Biochemist: The surface this nanobody is modelled to cover is a patch of loops, helices and a little strand on the putative glutamine amidotransferase MTH_191 from Methanothermobacter thermautotrophicus.

The target is: CGIAGVVYKDGKLHSVGADMTRMLHALQHRGPDSAGFAIYGGLGLEENDYLLNIEVKDKPGLLDMVKETVELVSPIGSDEVIPSVENHIIYRCRITLESFSQLKPLIMDIDSIDDVIVLNGSHSFEMIKDVGSVLEIADRYDTWSKKGTHAIGHTRFSTESIVDRYHAHPFQSYIIPDITVVHNGQITNYWKIREPLERKGHIFETNNDTECIVHYVADKLASGYSLEEALEQSVKDMDGPFSYIVGTPQGVGIAKDQLGLRPGVMAENDEVFAVASEEVSLREVMDTSEVEQISPGEVRVYEI

The starting binder is: EVQLVESGGGLVQPGGSLRLSCAASGSIFSIYAMAWYRQAPGKGRELVAGISSGGSTSYADSVKGRFTISRDNAKNTLYLQMNSLRPEDTAVYYCAARIWYQTGYTDYWGQGTLVTVSS

Co-folded model of the target and the binder:
């Protein structure tokens, strides 16, 4: 697995979709399995609007059921259908809600429809995650044209296991708006981290340890921690070999386990901060000789 | 706009207790995440305790078991009960509020209240 992040310091729109596509492609060393993007700052939605991102099996009448369920809550604004593999489509629609708190309940209602899975709903970032190579996904969703202020991404190396879109990174928490995580490694005390979060009302959709990370970070932010403080505490609380990147509407953060067992490098110039599993990925977005290794237990935050 | 006013600071002997209050004005208090931070002379500002809008609490390791954060949404007030005070707790204590927007969050800060722990 490979992870990458890029932040433009001026807070203006840049070609971060193209940047992330090149960074993730450079991390693919074997046959493709899946890839994912969270692209922040360029979605341009109006107040109280959200983009729903829904995987729907391609069979008669099912998309109409999805639309009817959404329309019980909100008229559908712009929408699109993106054909995907394995007899599925990706349905994307803009909706308007009275408040953020209506988003997760709507997602759960849509998820109750057989053969339908909501991949995410968001306001400030676009999530793209699918099966296939980075370049196949980039062409399918036109990631090359996506603009924003910052992005995080993940690519999974070839495997013999079954791959699906829902378990691809990034993972998202809905406790607070638009928090995402991409991760490389394992959280070996996963159940000890998850149980207290469930008691606080976090709803876990999977048994994936990366979902545990995003809920943990979101919970700390919701309790008033700075992003840096949340990540510092995570390094103390979580066991196992890991590196992760968190995306928020204001920036990115990086954390590495105390033993430093997963690869990670970062670099910075006047315009850009970037992080990746491997140096070849960083060099897709900057030309610098000052590449740093991410130290054991290191946390780094860049907020615009 | 949110305004935060801290009170309850003062001089106290080691082992003593103080209760800090933070009165909030402006928008709906019940939806804020709230926190206490402190800054000792010559040091950076550090988190002491936080409380979510739903009441979940978190504490810095240095204060666990001695400090208790709480909120009274009816009075728009955040509290910090500080027991078993030590000289190293000497600092200006700041109340902070976090308001979530669709595009992120904004933090608001009070002016601070001084706590001095000495004989």
């Amino acid at each position: 697995c490979g992870i990458a992040g890029v932040v433009y310091k001026d807070g203006k729109l840049h070609s971060v979709g193209a940047d992330m596509t090149r960074m993730l492609h450079a991390l693919q060393h074997r046959g493709p399995d899946s890839a994912g993007f969270a692209i922040y700052g360029g979605l341009g939605l109006e107040e109280n609007d959200y983009l729903l991102n829904i995987e729907v099996k391609d069979k008669p009448g099912l998309l109409d059921m999805v639309k009817e369920t959404v329309e019980l809550v909100s008229p559908i604004g712009s929408d699109e259908v993106i054909p995907s593999v394995e007899n599925h489509i990706i349905y994307r629609c803009r909706i308007t809600l009275e408040s953020f708190s209506q988003l997760k309940p709507l997602i759960m209602d849509i998820d109750s429809i057989d053969d339908v899975i909501v991949l995410n709903g968001s306001h400030s970032f676009e999530m793209i995650k699918d099966v296939g190579s980075v370049l196949e996904i980039a062409d399918r969703y036109d990631t090359w044209s996506k603009k924003g202020t910052h992005a995080i991404g993940h690519t999974r190396f070839s495997t013999e296991s079954i791959v699906d879109r829902y378990h691809a990174h990034p993972f998202q928490s809905y406790i607070i708006p638009d928090i995402t995580v991409v991760h490389n490694g394992q959280i070996t005390n996963y159940w000890k981290i998850r149980e207290p979060l469930e008691r606080k009302g976090h709803i876990f959709e999977t048994n994936n340890d990366t979902e545990c990370i995003v809920h943990y970070v979101a919970d700390k932010l919701a309790s008033g921690y700075s992003l840096e403080e949340a990540l510092e505490q995570s390094v103390k609380d979580m066991d196992g070999p890991f590196s992760y990147i968190v995306g928020t509407p204001q920036g990115v953060g990086i954390a590495k386990d105390q033993l430093g067992l997963r690869p990670g490098v970062m670099a910075e110039n006047d315009e850009v901060f970037a992080v990746a599993s491997e140096e070849v990925s960083l060099r897709e977005v900057m030309d610098t000789s000052e590449v740093e290794q991410i130290s054991p237990g290191e946390v780094r935050v860049y907020e615009i | 706009e949110v305004q935060l006013v801290e009170s309850g600071g003062g001089l106290v002997q080691p082992g003593g207790s103080l209760r800090l209050s933070c009165a909030a004005s402006g928008s709906i208090f019940s939806i804020y995440a709230m926190a206490w931070y402190r800054q000792a002379p010559g040091k950076g500002r550090e988190l002491v305790a936080g409380i979510s809008s739903g009441g979940s609490t978190s504490y810095a390791d240095s204060v666990k078991g001695r400090f208790t954060i709480s909120r009274d949404n009816a009075k728009n007030t955040l509290y910090l009960q500080m027991n078993s005070l030590r000289p190293e707790d000497t600092a200006v204590y700041y109340c902070a509020a976090r308001i979530w927007y669709q595009t992120g969050y904004t933090d608001y800060w009070g002016q601070g209240t001084l706590v001095t722990v000495s004989s």

Structural biologist: Every structure and binding outcome here is computed, not measured. Numbering runs sequentially along each chain, without an antibody scheme. Each step is compared with the reference, the best design so far.

Biochemist: The starting binder has no reliable pose, so no contacts to assign. Is I51S+Y105I, in CDR2 and CDR3, deleterious?

Structural biologist: No, it is predicted to be neutral. The binder still finds no settled position, and we keep the start.

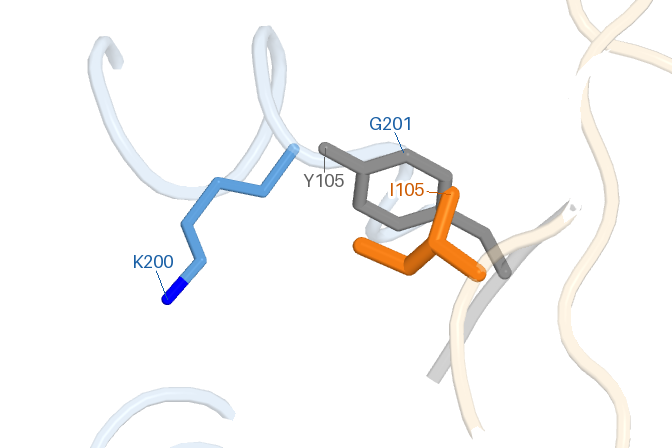
Y105I near target Lys200 and Gly201, with the old binder overlaid on the new pose, the old side chain gray, the new orange and target residues blue. Dashes in these pictures mark polar contacts in a single prediction; the discussion ignores those that don't recur across predictions.

Biochemist: True or false: A96T+Y101E+T106F, all in CDR3, would boost affinity.

Structural biologist: True, predicted affinity rises, and this becomes the reference. A pose emerges, yet none of the new residues steadily touches the target, so their contacts don't explain it.

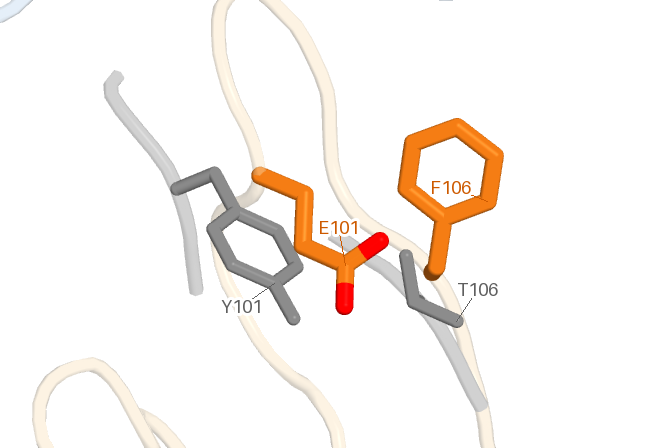
Y101E and T106F, with no target residue near enough to draw.

Biochemist: Binder Ile51 grazes target Ala222 and Ser223. Is I51L a help, a hindrance or neither?

Structural biologist: Neither, in the model, so Ile51 stays. Leucine, similarly hydrophobic, still brushes Ser223, and contacts elsewhere rearrange without net benefit.

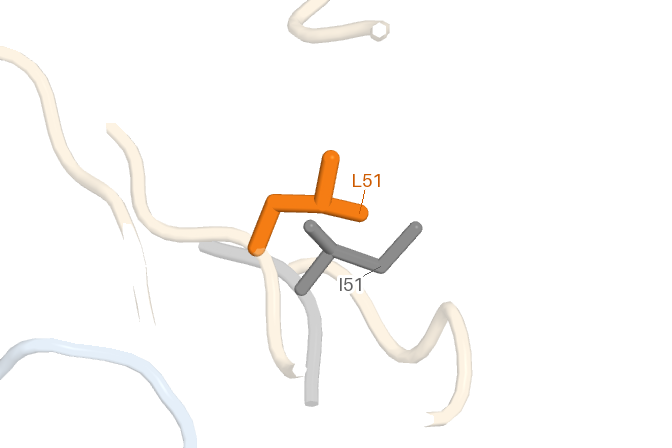
I51L, with no target residue in drawing range.

Biochemist: Binder Tyr105 rests against target Ile176, Ile179 and Pro249, its backbone hydrogen-bonding to Gln250; binder Thr96 has no steady partner. Sort T96A+Y105W: stronger, weaker or unchanged?

Structural biologist: Probably weaker, by prediction, and not kept. The pose becomes uncertain. Tryptophan may be too bulky there, but losing Thr96 could also matter.

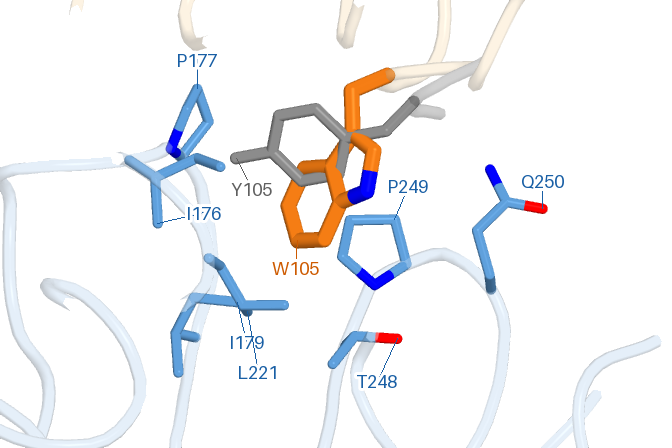
Y105W among target Ile176, Ile179, Pro249 and Gln250.

Biochemist: Binder Glu101 makes no lasting contact. Is E101T worth synthesizing for tighter binding?

Structural biologist: Likely so; it is predicted to improve and becomes the reference. Threonine skims target Pro177 and Pro249, and the pose shifts. Binder Tyr32 loses its packing, while binder Ile51 and Arg98 hydrogen-bond to the target backbone at Ser223 and Gly224, respectively. Removing a charge near nonpolar prolines may permit this seating.

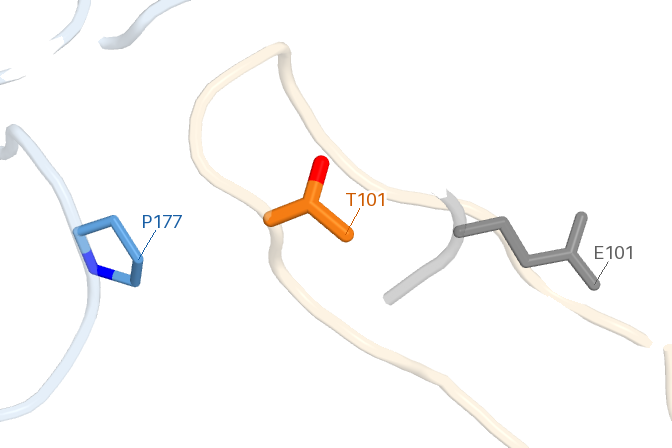
E101T beside target Pro177, with the old binder overlaid on the new pose.

Biochemist: Would I regret ordering T96A+I99T+T101E? Of these binder positions, only Thr101 touches the target, lightly.

Structural biologist: Probably; predicted binding gets far worse, with no dependable pose. Restoring glutamate is a plausible cause, though the other mutations may contribute.

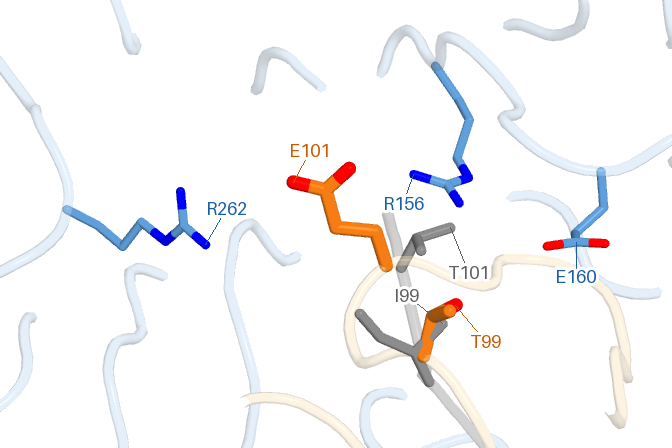
T101E and I99T with target Arg156, Glu160 and Arg262, the old binder overlaid on the new pose.

Biochemist: Binder Gln102 hydrogen-bonds to target Glu47, Tyr50, His123 and Ser124, while binder Thr103 brushes target Pro249 and Gln250. Is T96A+Q102H+T103S deleterious?

Structural biologist: Yes, severely so in the prediction, and the pose is unresolved. Histidine may not reproduce glutamine's hydrogen bonds, but no mutation is isolated here.

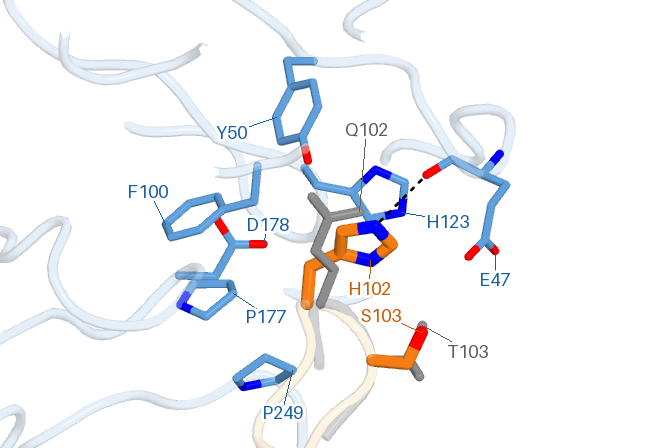
Q102H and T103S near target Glu47, Tyr50, His123 and Pro249.

Biochemist: Ala35 in CDR1 grazes target Gly224, and Ser58 in CDR2 lies against target Tyr225. True or false: A35K+S58M would boost affinity.

Structural biologist: False; predicted affinity falls sharply, leaving no clear pose. Either long side chain might crowd this target loop.

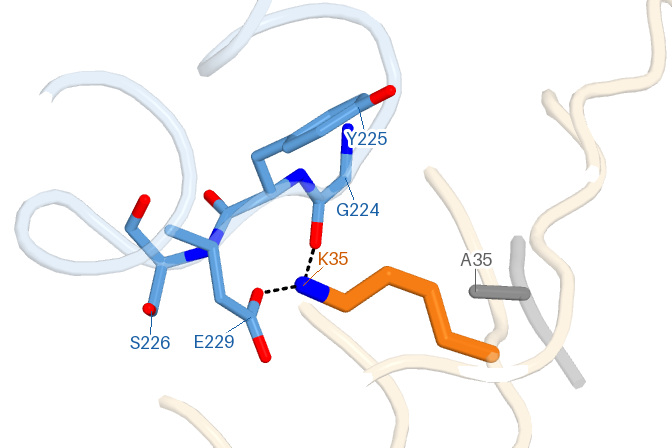
A35K with target Gly224, Tyr225, Ser226 and Glu229.

Biochemist: Those original contacts still stand in the reference, then. What is your verdict on S58D+T96A+Q102H+T103S?

Structural biologist: A slight predicted help, and all four carry forward. Binder Asp58 forms a salt bridge with target Lys220 and a hydrogen bond with Tyr225. Binder His102 retains packing and the bond to target Tyr50, but loses glutamine's other bonds. Only S58D separates this from the earlier T96A+Q102H+T103S, so aspartate earns the credit, probably by anchoring CDR2 through complementary charge.

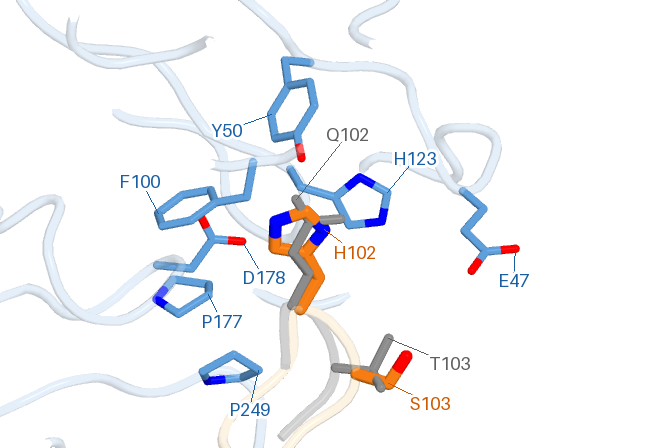
Q102H and T103S beside target Tyr50, His123, Pro177 and Pro249.

Biochemist: Ala33 in CDR1 lightly meets target Leu221 through Gly224; Asp107 in CDR3 has no steady partner. Is A33V+D107Q stronger, weaker or unchanged?

Structural biologist: Much weaker, as modelled, with no trustworthy pose. Branched valine may not fit where alanine sits so near the target.

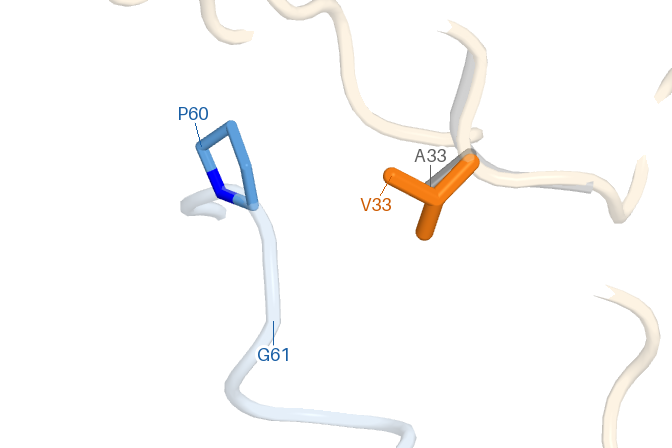
A33V with target Pro60 and Gly61, the old binder overlaid on the new pose.

Biochemist: Binder Asp58 holds target Lys220 and Tyr225. Is D58Y worth synthesizing?

Structural biologist: No, it is expected to bind far worse, and its placement becomes unreliable. Tyrosine adds bulk and cannot make the salt bridge, which likely explains the loss.

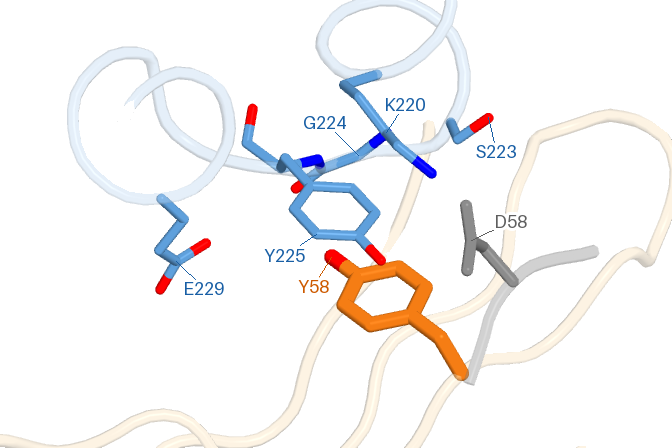
D58Y near target Lys220, Ser223 and Tyr225.

Biochemist: Would I regret S27F+A35S+D107Q? Binder Ser27, in CDR1, and Asp107 lack stable contacts, while Ala35 just reaches target Gly224.

Structural biologist: No, predicted binding improves, making this the reference. Ser35 still only brushes Gly224, and the other two stay unengaged. Binder Arg98 gains packing against target Tyr225 but loses a salt bridge to Glu229, and binder Tyr105 settles against target Gln250. These contacts don't reveal which mutation helps.

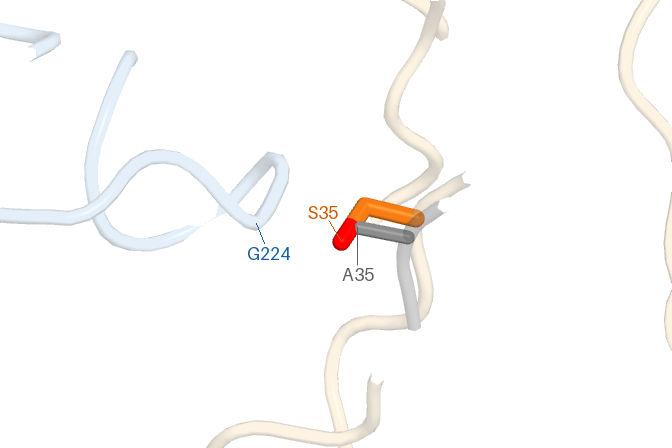
A35S beside target Gly224.

Biochemist: In CDR1, Ile28 and Ile31 have no steady contacts, and Ala33 still skims target Leu221 through Gly224. Is I28T+I31D+A33V deleterious?

Structural biologist: Yes, by prediction. Binder Val33 presses on target Ala222, while binder Ile51 and Asp58 lose their hydrogen bonds to target Ser223 and Tyr225. Valine may wedge the surfaces apart, though the new charge could also hurt.

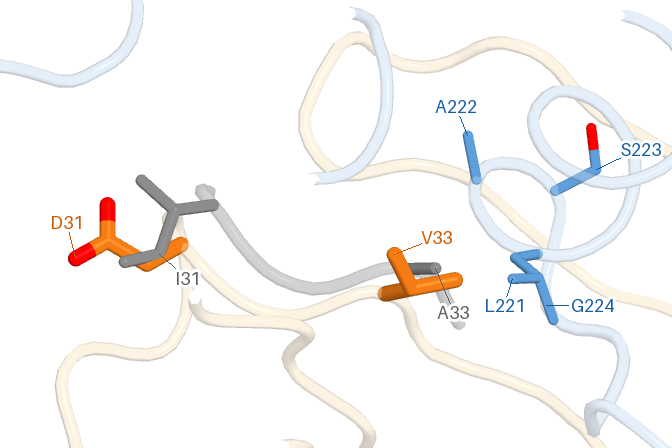
A33V and I31D with target Leu221, Ala222, Ser223 and Gly224.

Biochemist: Ser56 in CDR2 grazes target Ser223. True or false: S56N would boost affinity.

Structural biologist: False; computed affinity stays about level, so serine remains. Asparagine also reaches target Lys200, apparently too lightly to matter.

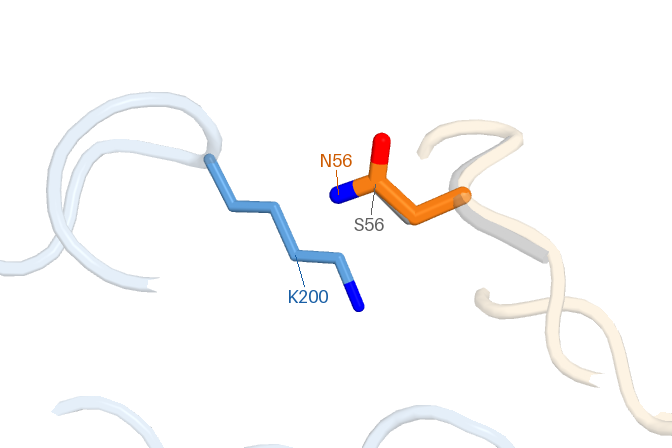
S56N near target Lys200.

Biochemist: Tyr59 in CDR2 has a glancing contact with target Tyr225. Is Y59W a help or a hindrance?

Structural biologist: Neither, the prediction says, and it isn't kept. Binder Asp58 loses its hydrogen bond to Tyr225, but tryptophan's own contact stays marginal, suggesting the larger ring adds little.

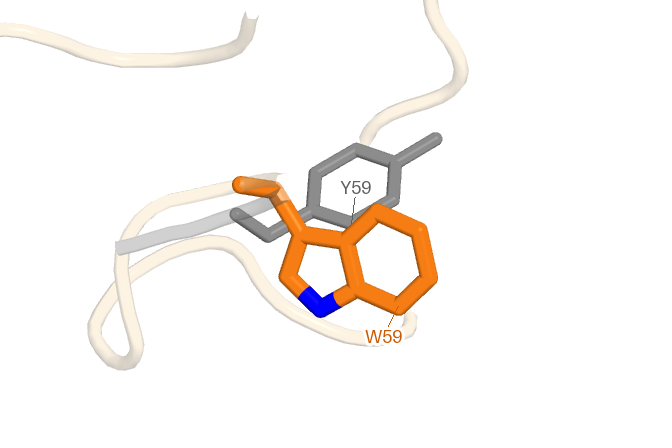
Y59W, with no target residue close enough to show.

Biochemist: Which bin for I28T+I31S, at those two unengaged CDR1 positions: stronger, weaker or no change?

Structural biologist: No real predicted change, and the reference stands. Neither new residue engages the target. That points to A33V or I31D, more than I28T, in the earlier loss.

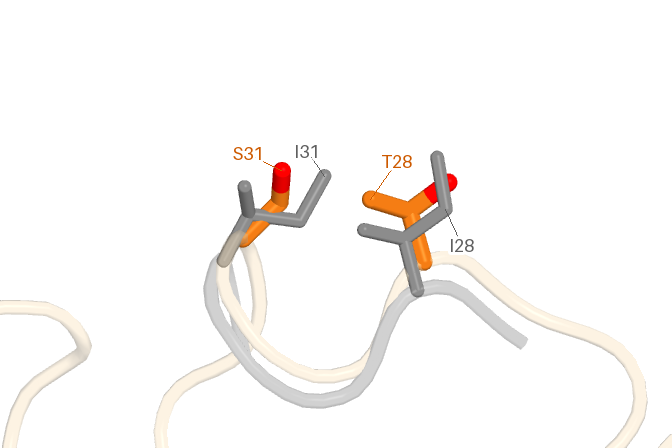
I28T and I31S, with no target residue within drawing distance.

Biochemist: Gly54 in CDR2 has no persistent target contact. Is G54S worth making?

Structural biologist: No, it is predicted to bind far worse, without a settled pose. Contacts don't explain this; the loop may need a backbone shape that favors glycine.

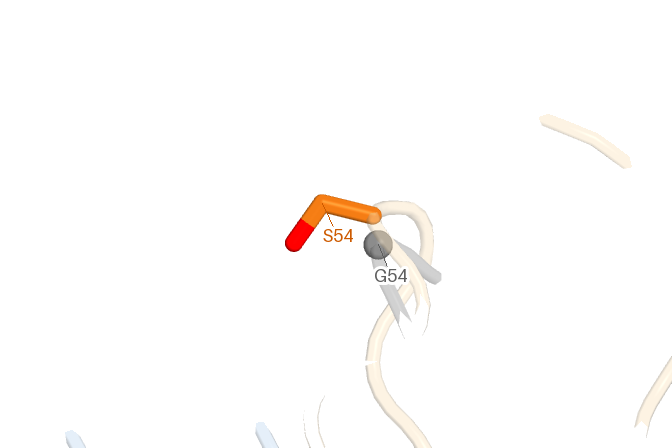
G54S, with no target residue near enough to include.

Biochemist: Which design comes out best?

Structural biologist: The one carrying S27F+A35S+S58D+Y101T+Q102H+T103S+T106F+D107Q. It is predicted to bind far better than the start, with moderate confidence in its interface.

Its sequence is: EVQLVESGGGLVQPGGSLRLSCAASGFIFSIYAMSWYRQAPGKGRELVAGISSGGSTDYADSVKGRFTISRDNAKNTLYLQMNSLRPEDTAVYYCAARIWTHSGYFQYWGQGTLVTVSS

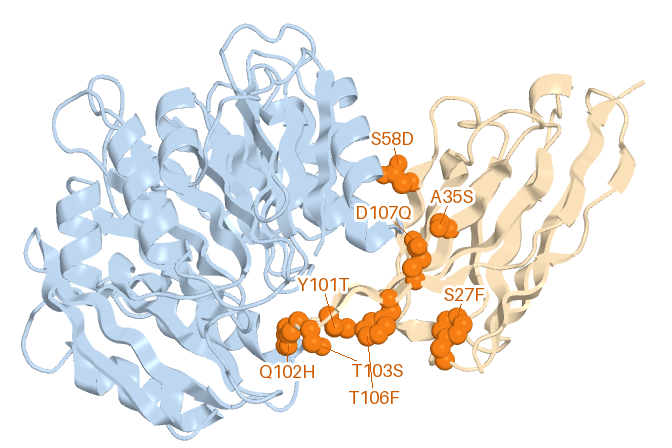
The final complex, with the target pale blue, the binder pale orange and side chains differing from the start as orange spheres.

Biochemist: So what does this target want from a binder?

Structural biologist: The predictions favor a polar grip on the target from Lys220 to Glu229. Binder position 58 does best with a short acidic side chain facing target Lys220 and Tyr225, despite nearby Asp219. The binder's Ile51 backbone, Arg98 and framework Tyr37 hydrogen-bond to target Ser223, Gly224 and Glu229, respectively, while binder Leu47 adds hydrophobic contact with target Tyr225.

CDR3 rings cover the adjoining surface: Trp100 on target Ile176 and Leu221, His102 on target Tyr50 and His123, and Tyr105 on target Gln250.

On the binder, the models favor keeping Gly54 and avoiding glutamate at 101 and tyrosine at 58. They also lean toward small side chains at 33 and 35, although that evidence comes only from combined mutations.